# Editing a nanobody against a bacterial HIT domain protein

How can a binder grip a surface that mixes greasy side chains with charges of both signs? This site on a bacterial HIT domain-containing protein poses that problem: its nonpolar groups invite burial, while its glutamate, lysines and amides need water or polar partners.

Target sequence: MDCIFCKIAKKEILKEFIYKDQEMMVFPDINPIAPVHLLIMPKKHIVDFLDLEDNLLFGKLKTVIQKLIKNQKLEDRGYKIIVNGGGAQIINHLHFHLIGPLGKKVSIE

Starting nanobody: QVQLVESGGGLVQAEGSLRLSCLVSGDVVNLYLMGWYRQAPGKQREFVARINVFGGTEYADSVRGRFTISKDNSKKTLYLQMGSLQPEDTAVYYCRLLSRGVYWGQGTQVTVSS

All structures and binding outcomes here come from prediction, not experiment. Numbering runs sequentially along each chain, not by an antibody scheme. Each step edits the nanobody and is compared with the incumbent, the best design so far.

## N30→S and Y32→I

What happens when two CDR1 side chains shrink? The result is a large predicted loss. N30 hydrogen-bonds to target Q72, and Y32 lies against target I18, P28, L38 and Q72. Isoleucine may not span that patch, but the variant has no reliable placement to inspect.

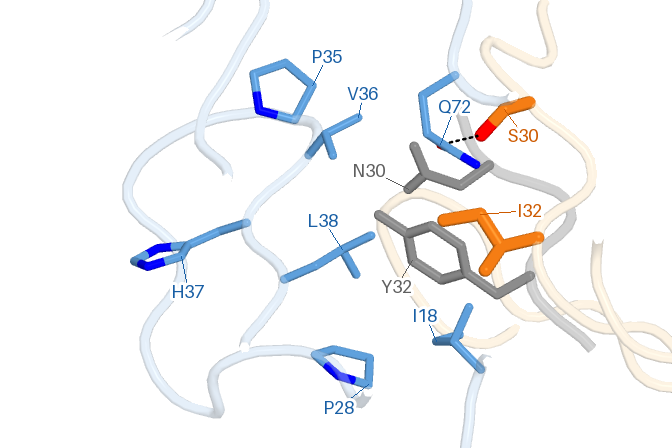
Y32→I and N30→S near target I18, P28, L38 and Q72, with old side chains gray, new ones orange and target residues blue. These views use one predicted model apiece and draw its polar contacts as dashes; the text counts only contacts that most of the models share.

## Y32→I and L33→F

Can the ring move one position along CDR1? This pair underperforms badly in silico and yields no dependable complex. L33 normally rests against target E16. Both variants so far remove the Y32 ring, which casts suspicion on that edit without isolating it.

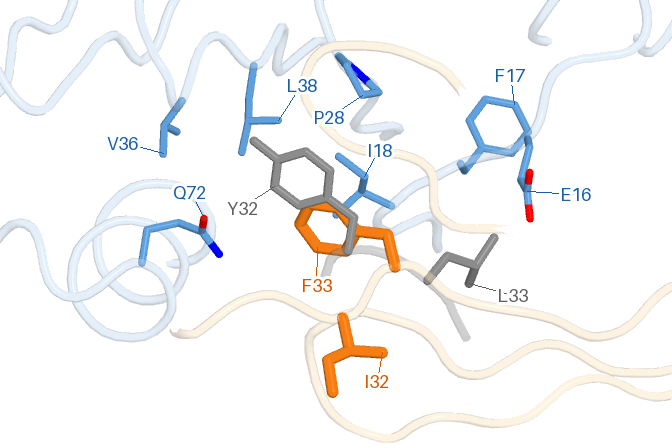
Y32→I and L33→F near target E16, I18 and P28.

## F54→L and L98→G

How do smaller residues fare in CDR2 and CDR3? They are predicted to impair binding severely. F54 nestles among target Y19, V64, K67 and L68, whereas L98 only grazes target E16 and I18. Losing the ring is a plausible cause, though the new arrangement is uncertain.

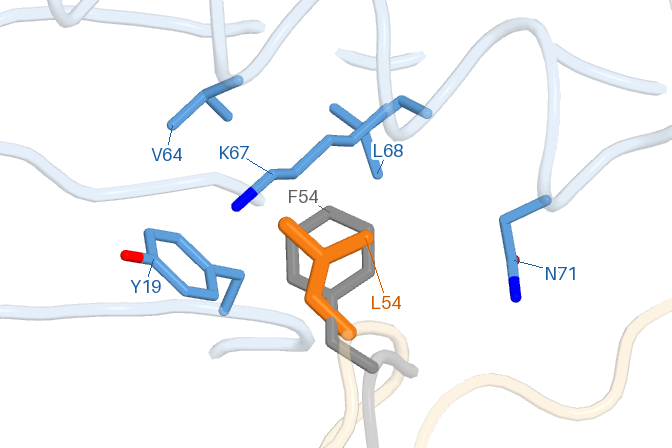
F54→L beside target Y19, V64, K67 and L68.

## V29→G and L98→F

What if CDR1 sheds a side chain while CDR3 gains a ring? A steep predicted loss follows, without a trustworthy structure. Glycine removes the side chain that meets target P35, and phenylalanine may crowd target E16 and I18.

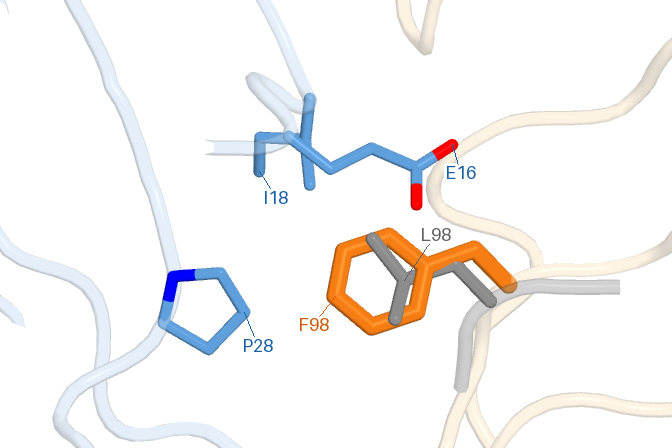
L98→F beside target E16, I18 and P28.

## Y32→M and V53→F

Do methionine in CDR1 and phenylalanine in CDR2 suit the site? They underperform by a wide margin in silico, leaving the docking unresolved. V53 touches target I18, pairs with it backbone to backbone, and also makes a backbone hydrogen bond to target N71. Extra bulk could disturb that close approach, while methionine gives up Y32's flat face.

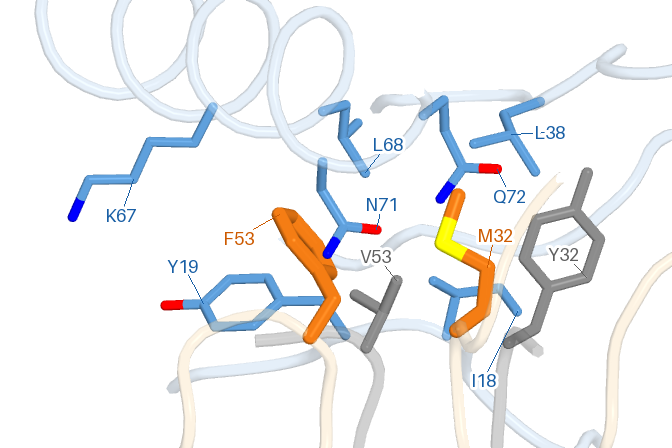
Y32→M and V53→F near target I18, L38, N71 and Q72.

## N52→D and R100→P

What do an acid in CDR2 and a proline in CDR3 bring? They bring a predicted loss. D52, like N52, skims target I18 and Y19. R100 brushes target P32, A34 and P35, but proline settles against target P28, and V29 loses target P35. The loops may be shifting unfavorably.

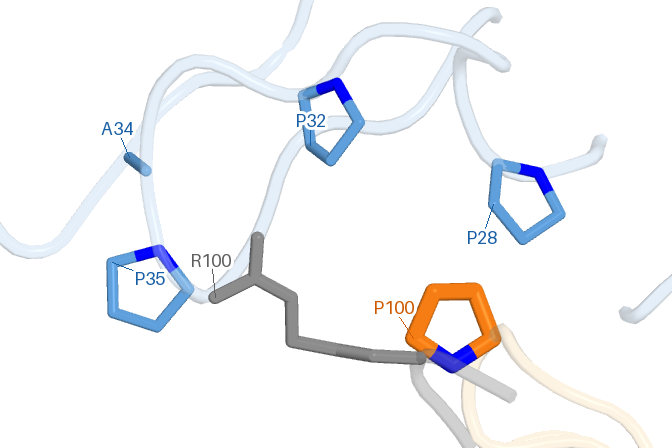
R100→P near target P28, P32, A34 and P35.

## Y32→W and N52→D

How does a larger ring fare alongside that acid? The pair is predicted to improve binding and becomes the incumbent. W32 keeps tyrosine's partners, adds target V36 and hydrogen-bonds to target Q72, although V29 loses target P35 and F54 loses target V64. D52 stays peripheral, so the broad indole with its NH donor is the likelier contributor, though neither edit is tested alone.

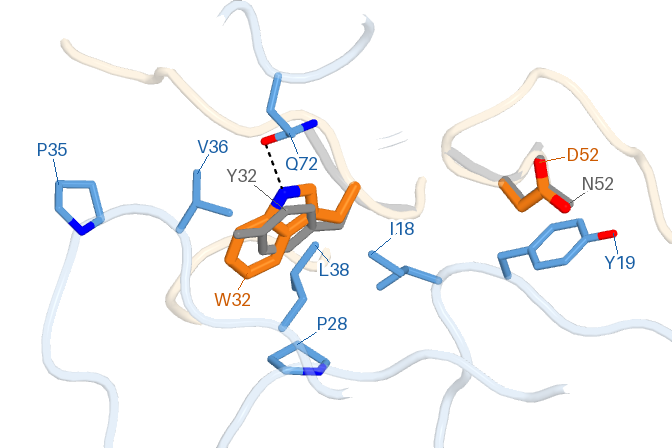
Y32→W and N52→D near target I18, Y19, V36 and Q72.

## L33→F and R50→L

Can the residues facing the target's glutamate become greasier? This variant falls far behind in silico and finds no convincing position. L33 contacts target E16, while R50, originally salt-bridged to it, now hardly reaches it. Added bulk or lost positive charge could each be responsible.

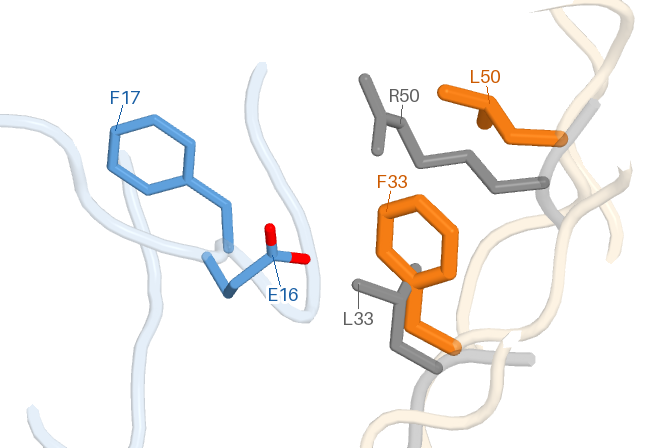
L33→F and R50→L beside target E16 and F17.

## W32→Y and R96→Q

What if tyrosine returns and a CDR3 arginine turns neutral? The predicted loss is large. Tyrosine gives up target V36 and the hydrogen bond to target Q72. Glutamine cannot replace R96's salt bridge with target E16, and L98's new contact with that glutamate apparently does not compensate.

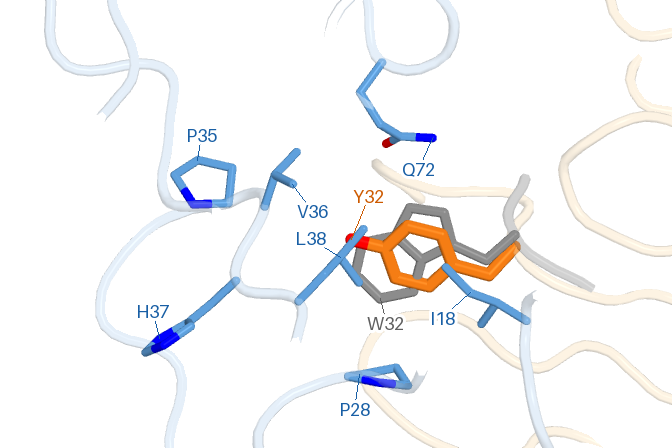
W32→Y among target I18, P28, V36, L38 and Q72.

## L33→G and D52→S

Is there value in trimming positions 33 and 52? The edits are predicted to impair binding sharply, and no credible complex emerges. Glycine removes the side chain touching target E16 and may loosen CDR1. D52 has little contact to lose, though it could help shape CDR2.

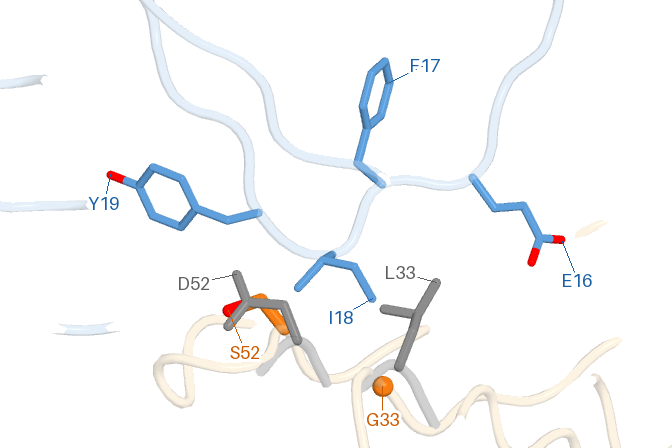
L33→G and D52→S near target E16, I18 and Y19.

## F54→R and R100→F

Can a phenylalanine and an arginine trade places? The exchange underperforms heavily in silico, with no secure placement. Arginine at 54 would put positive charge beside target K67 and replace a ring suited to target Y19 and L68. R100's contact with target P35 is also at stake.

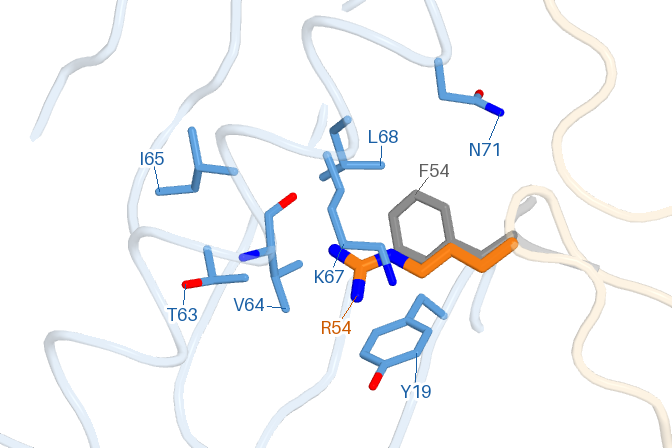
F54→R, laid onto the incumbent's pose, near target Y19, K67 and L68.

## L33→V and F54→Y

What about two conservative edits? They produce a major predicted loss and an indeterminate binding mode. Valine shortens the reach toward target E16, and tyrosine adds a hydroxyl that may find no room or partner among target Y19, K67 and L68.

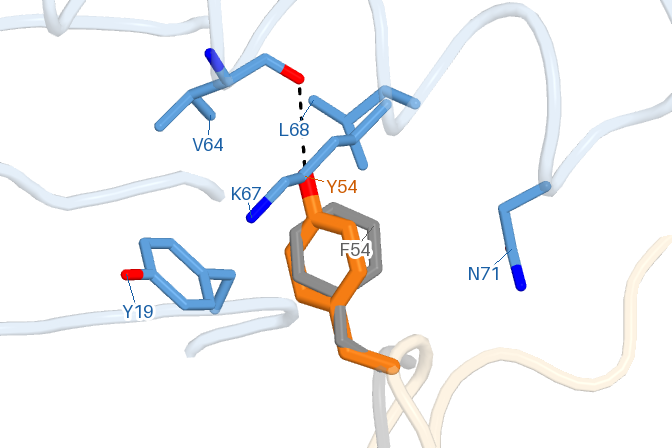
F54→Y beside target Y19, K67 and L68.

## W32→Y and R100→G

How does tyrosine fare with glycine in CDR3? The pair underperforms in silico. Y32 again lacks target V36 and the bond to target Q72, and G100 lets go of target P35. The drop is milder than with W32→Y and R96→Q, suggesting that R96 matters more than R100.

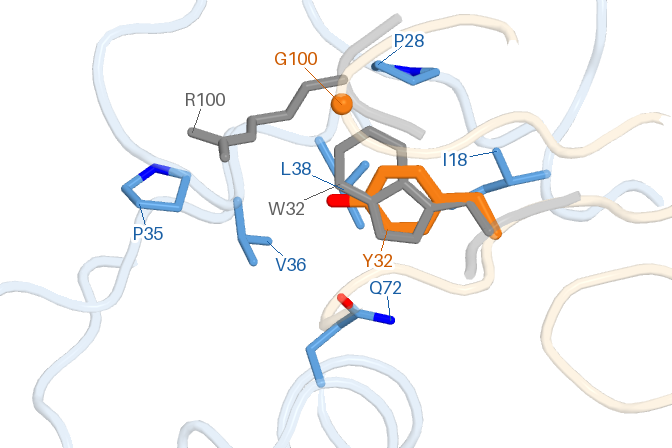
W32→Y and R100→G near target P35, V36 and Q72.

## D52→E and L98→N

What follows from a longer acid and a polar CDR3 residue? Binding is predicted to suffer greatly, and the geometry cannot be trusted. D52 only skirts target I18 and Y19, as L98 does target E16 and I18. Such light contacts do not explain the result.

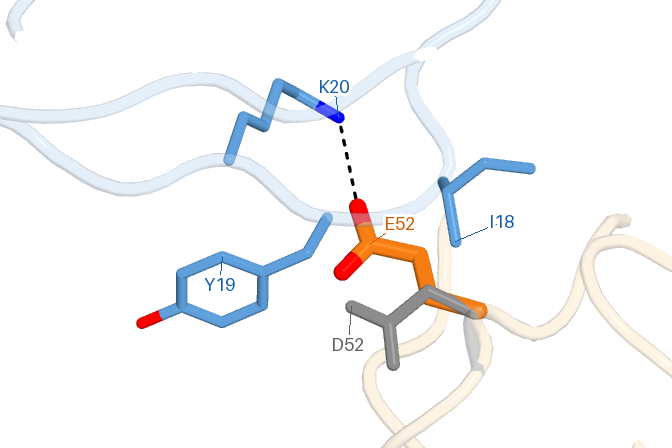
D52→E near target I18, Y19 and K20.

## N30→S and G56→N

What do serine in CDR1 and asparagine in CDR2 do together? They give a predicted gain, and both enter the incumbent. N30 now only fringes target Q72, whereas S30 hydrogen-bonds to it. N56 lightly meets target Y19, V29 regains target P35, and R100 picks up target P32. Credit cannot be divided, but serine's success here points further to Y32→I as the trouble in the first step.

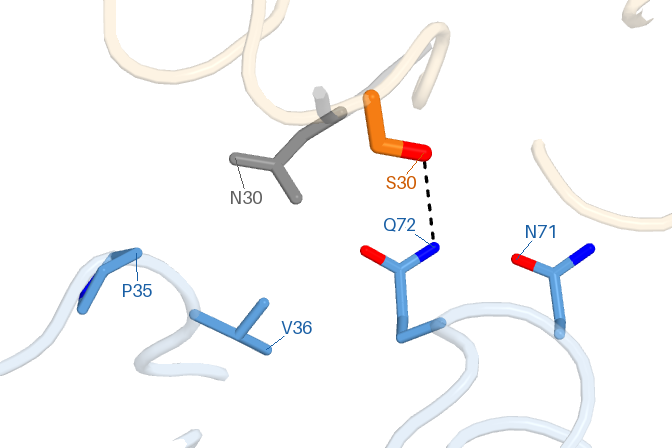
N30→S near target P35, V36 and Q72.

## V29→I and L98→F

Does more hydrophobic bulk help at 29 and 98? It brings a large predicted loss. I29 keeps target P35, and F98 presses against target E16, I18 and P28, but W32 loses target V36 and F54 loses target N71. The new ring may gain its contacts by displacing better ones.

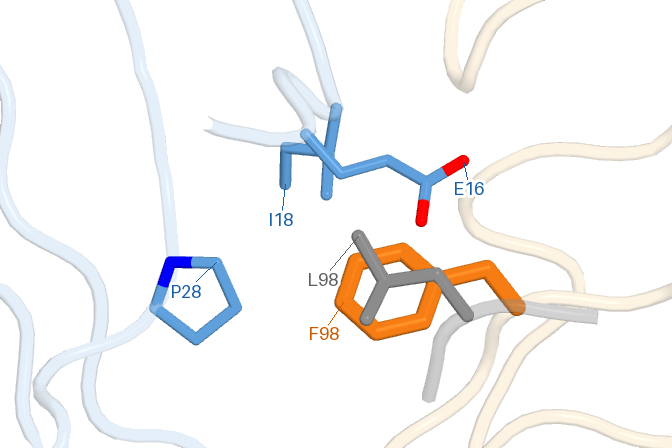
L98→F against target E16, I18 and P28.

## L33→N and V53→M

Can position 33 turn polar while 53 lengthens? The pair is predicted to impair binding drastically, with no reliable fit. Asparagine replaces the leucine against target E16, and methionine may strain the backbone bonds to target I18 and N71.

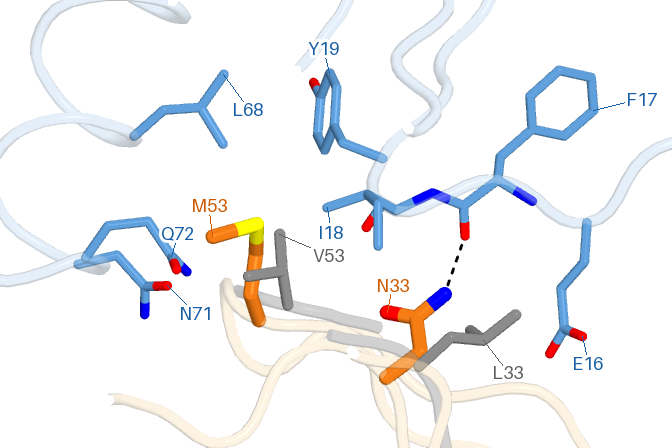
V53→M and L33→N near target E16, I18 and N71.

## The resulting design

The best design carries N30→S, Y32→W, N52→D and G56→N. It far outperforms the start in silico, with moderate confidence in its modelled interface.

Final nanobody: QVQLVESGGGLVQAEGSLRLSCLVSGDVVSLWLMGWYRQAPGKQREFVARIDVFGNTEYADSVRGRFTISKDNSKKTLYLQMGSLQPEDTAVYYCRLLSRGVYWGQGTQVTVSS

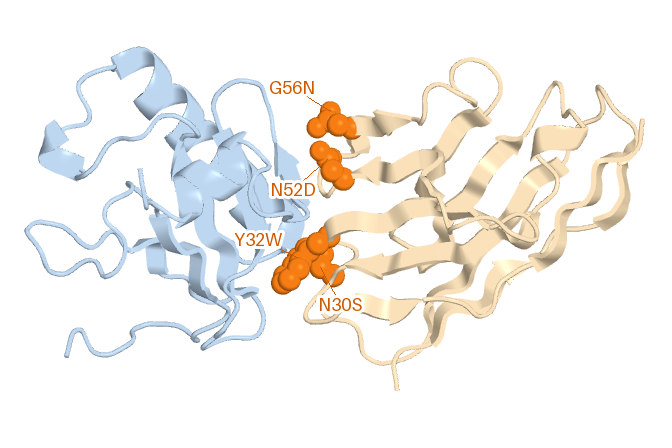
The final complex, with the target pale blue, the binder pale orange and side chains that differ from the start as orange spheres.

## What does this target want?

The predictions favor two aromatic anchors. Tryptophan at binder position 32 covers target I18, P28, V36 and L38 and bonds to target Q72, as does binder S30. Phenylalanine at 54 fits against target Y19, K67, L68 and N71. Beside it, compact V53 supports backbone bonding to target I18 and N71.

Around these anchors, the models favor R96 salt-bridged to target E16, with L33 alongside, and V29 and R100 against the target's proline-rich loop. Binder E58 pairs with target K20, although binder R50 puts a like charge near that lysine.

The predictions discourage nonaromatic residues at 32, replacing L33 or F54, enlarging V53, neutralizing R96, and changing L98 despite its sparse contacts. Because every edit comes with a partner, these cautions are inferences from pairs.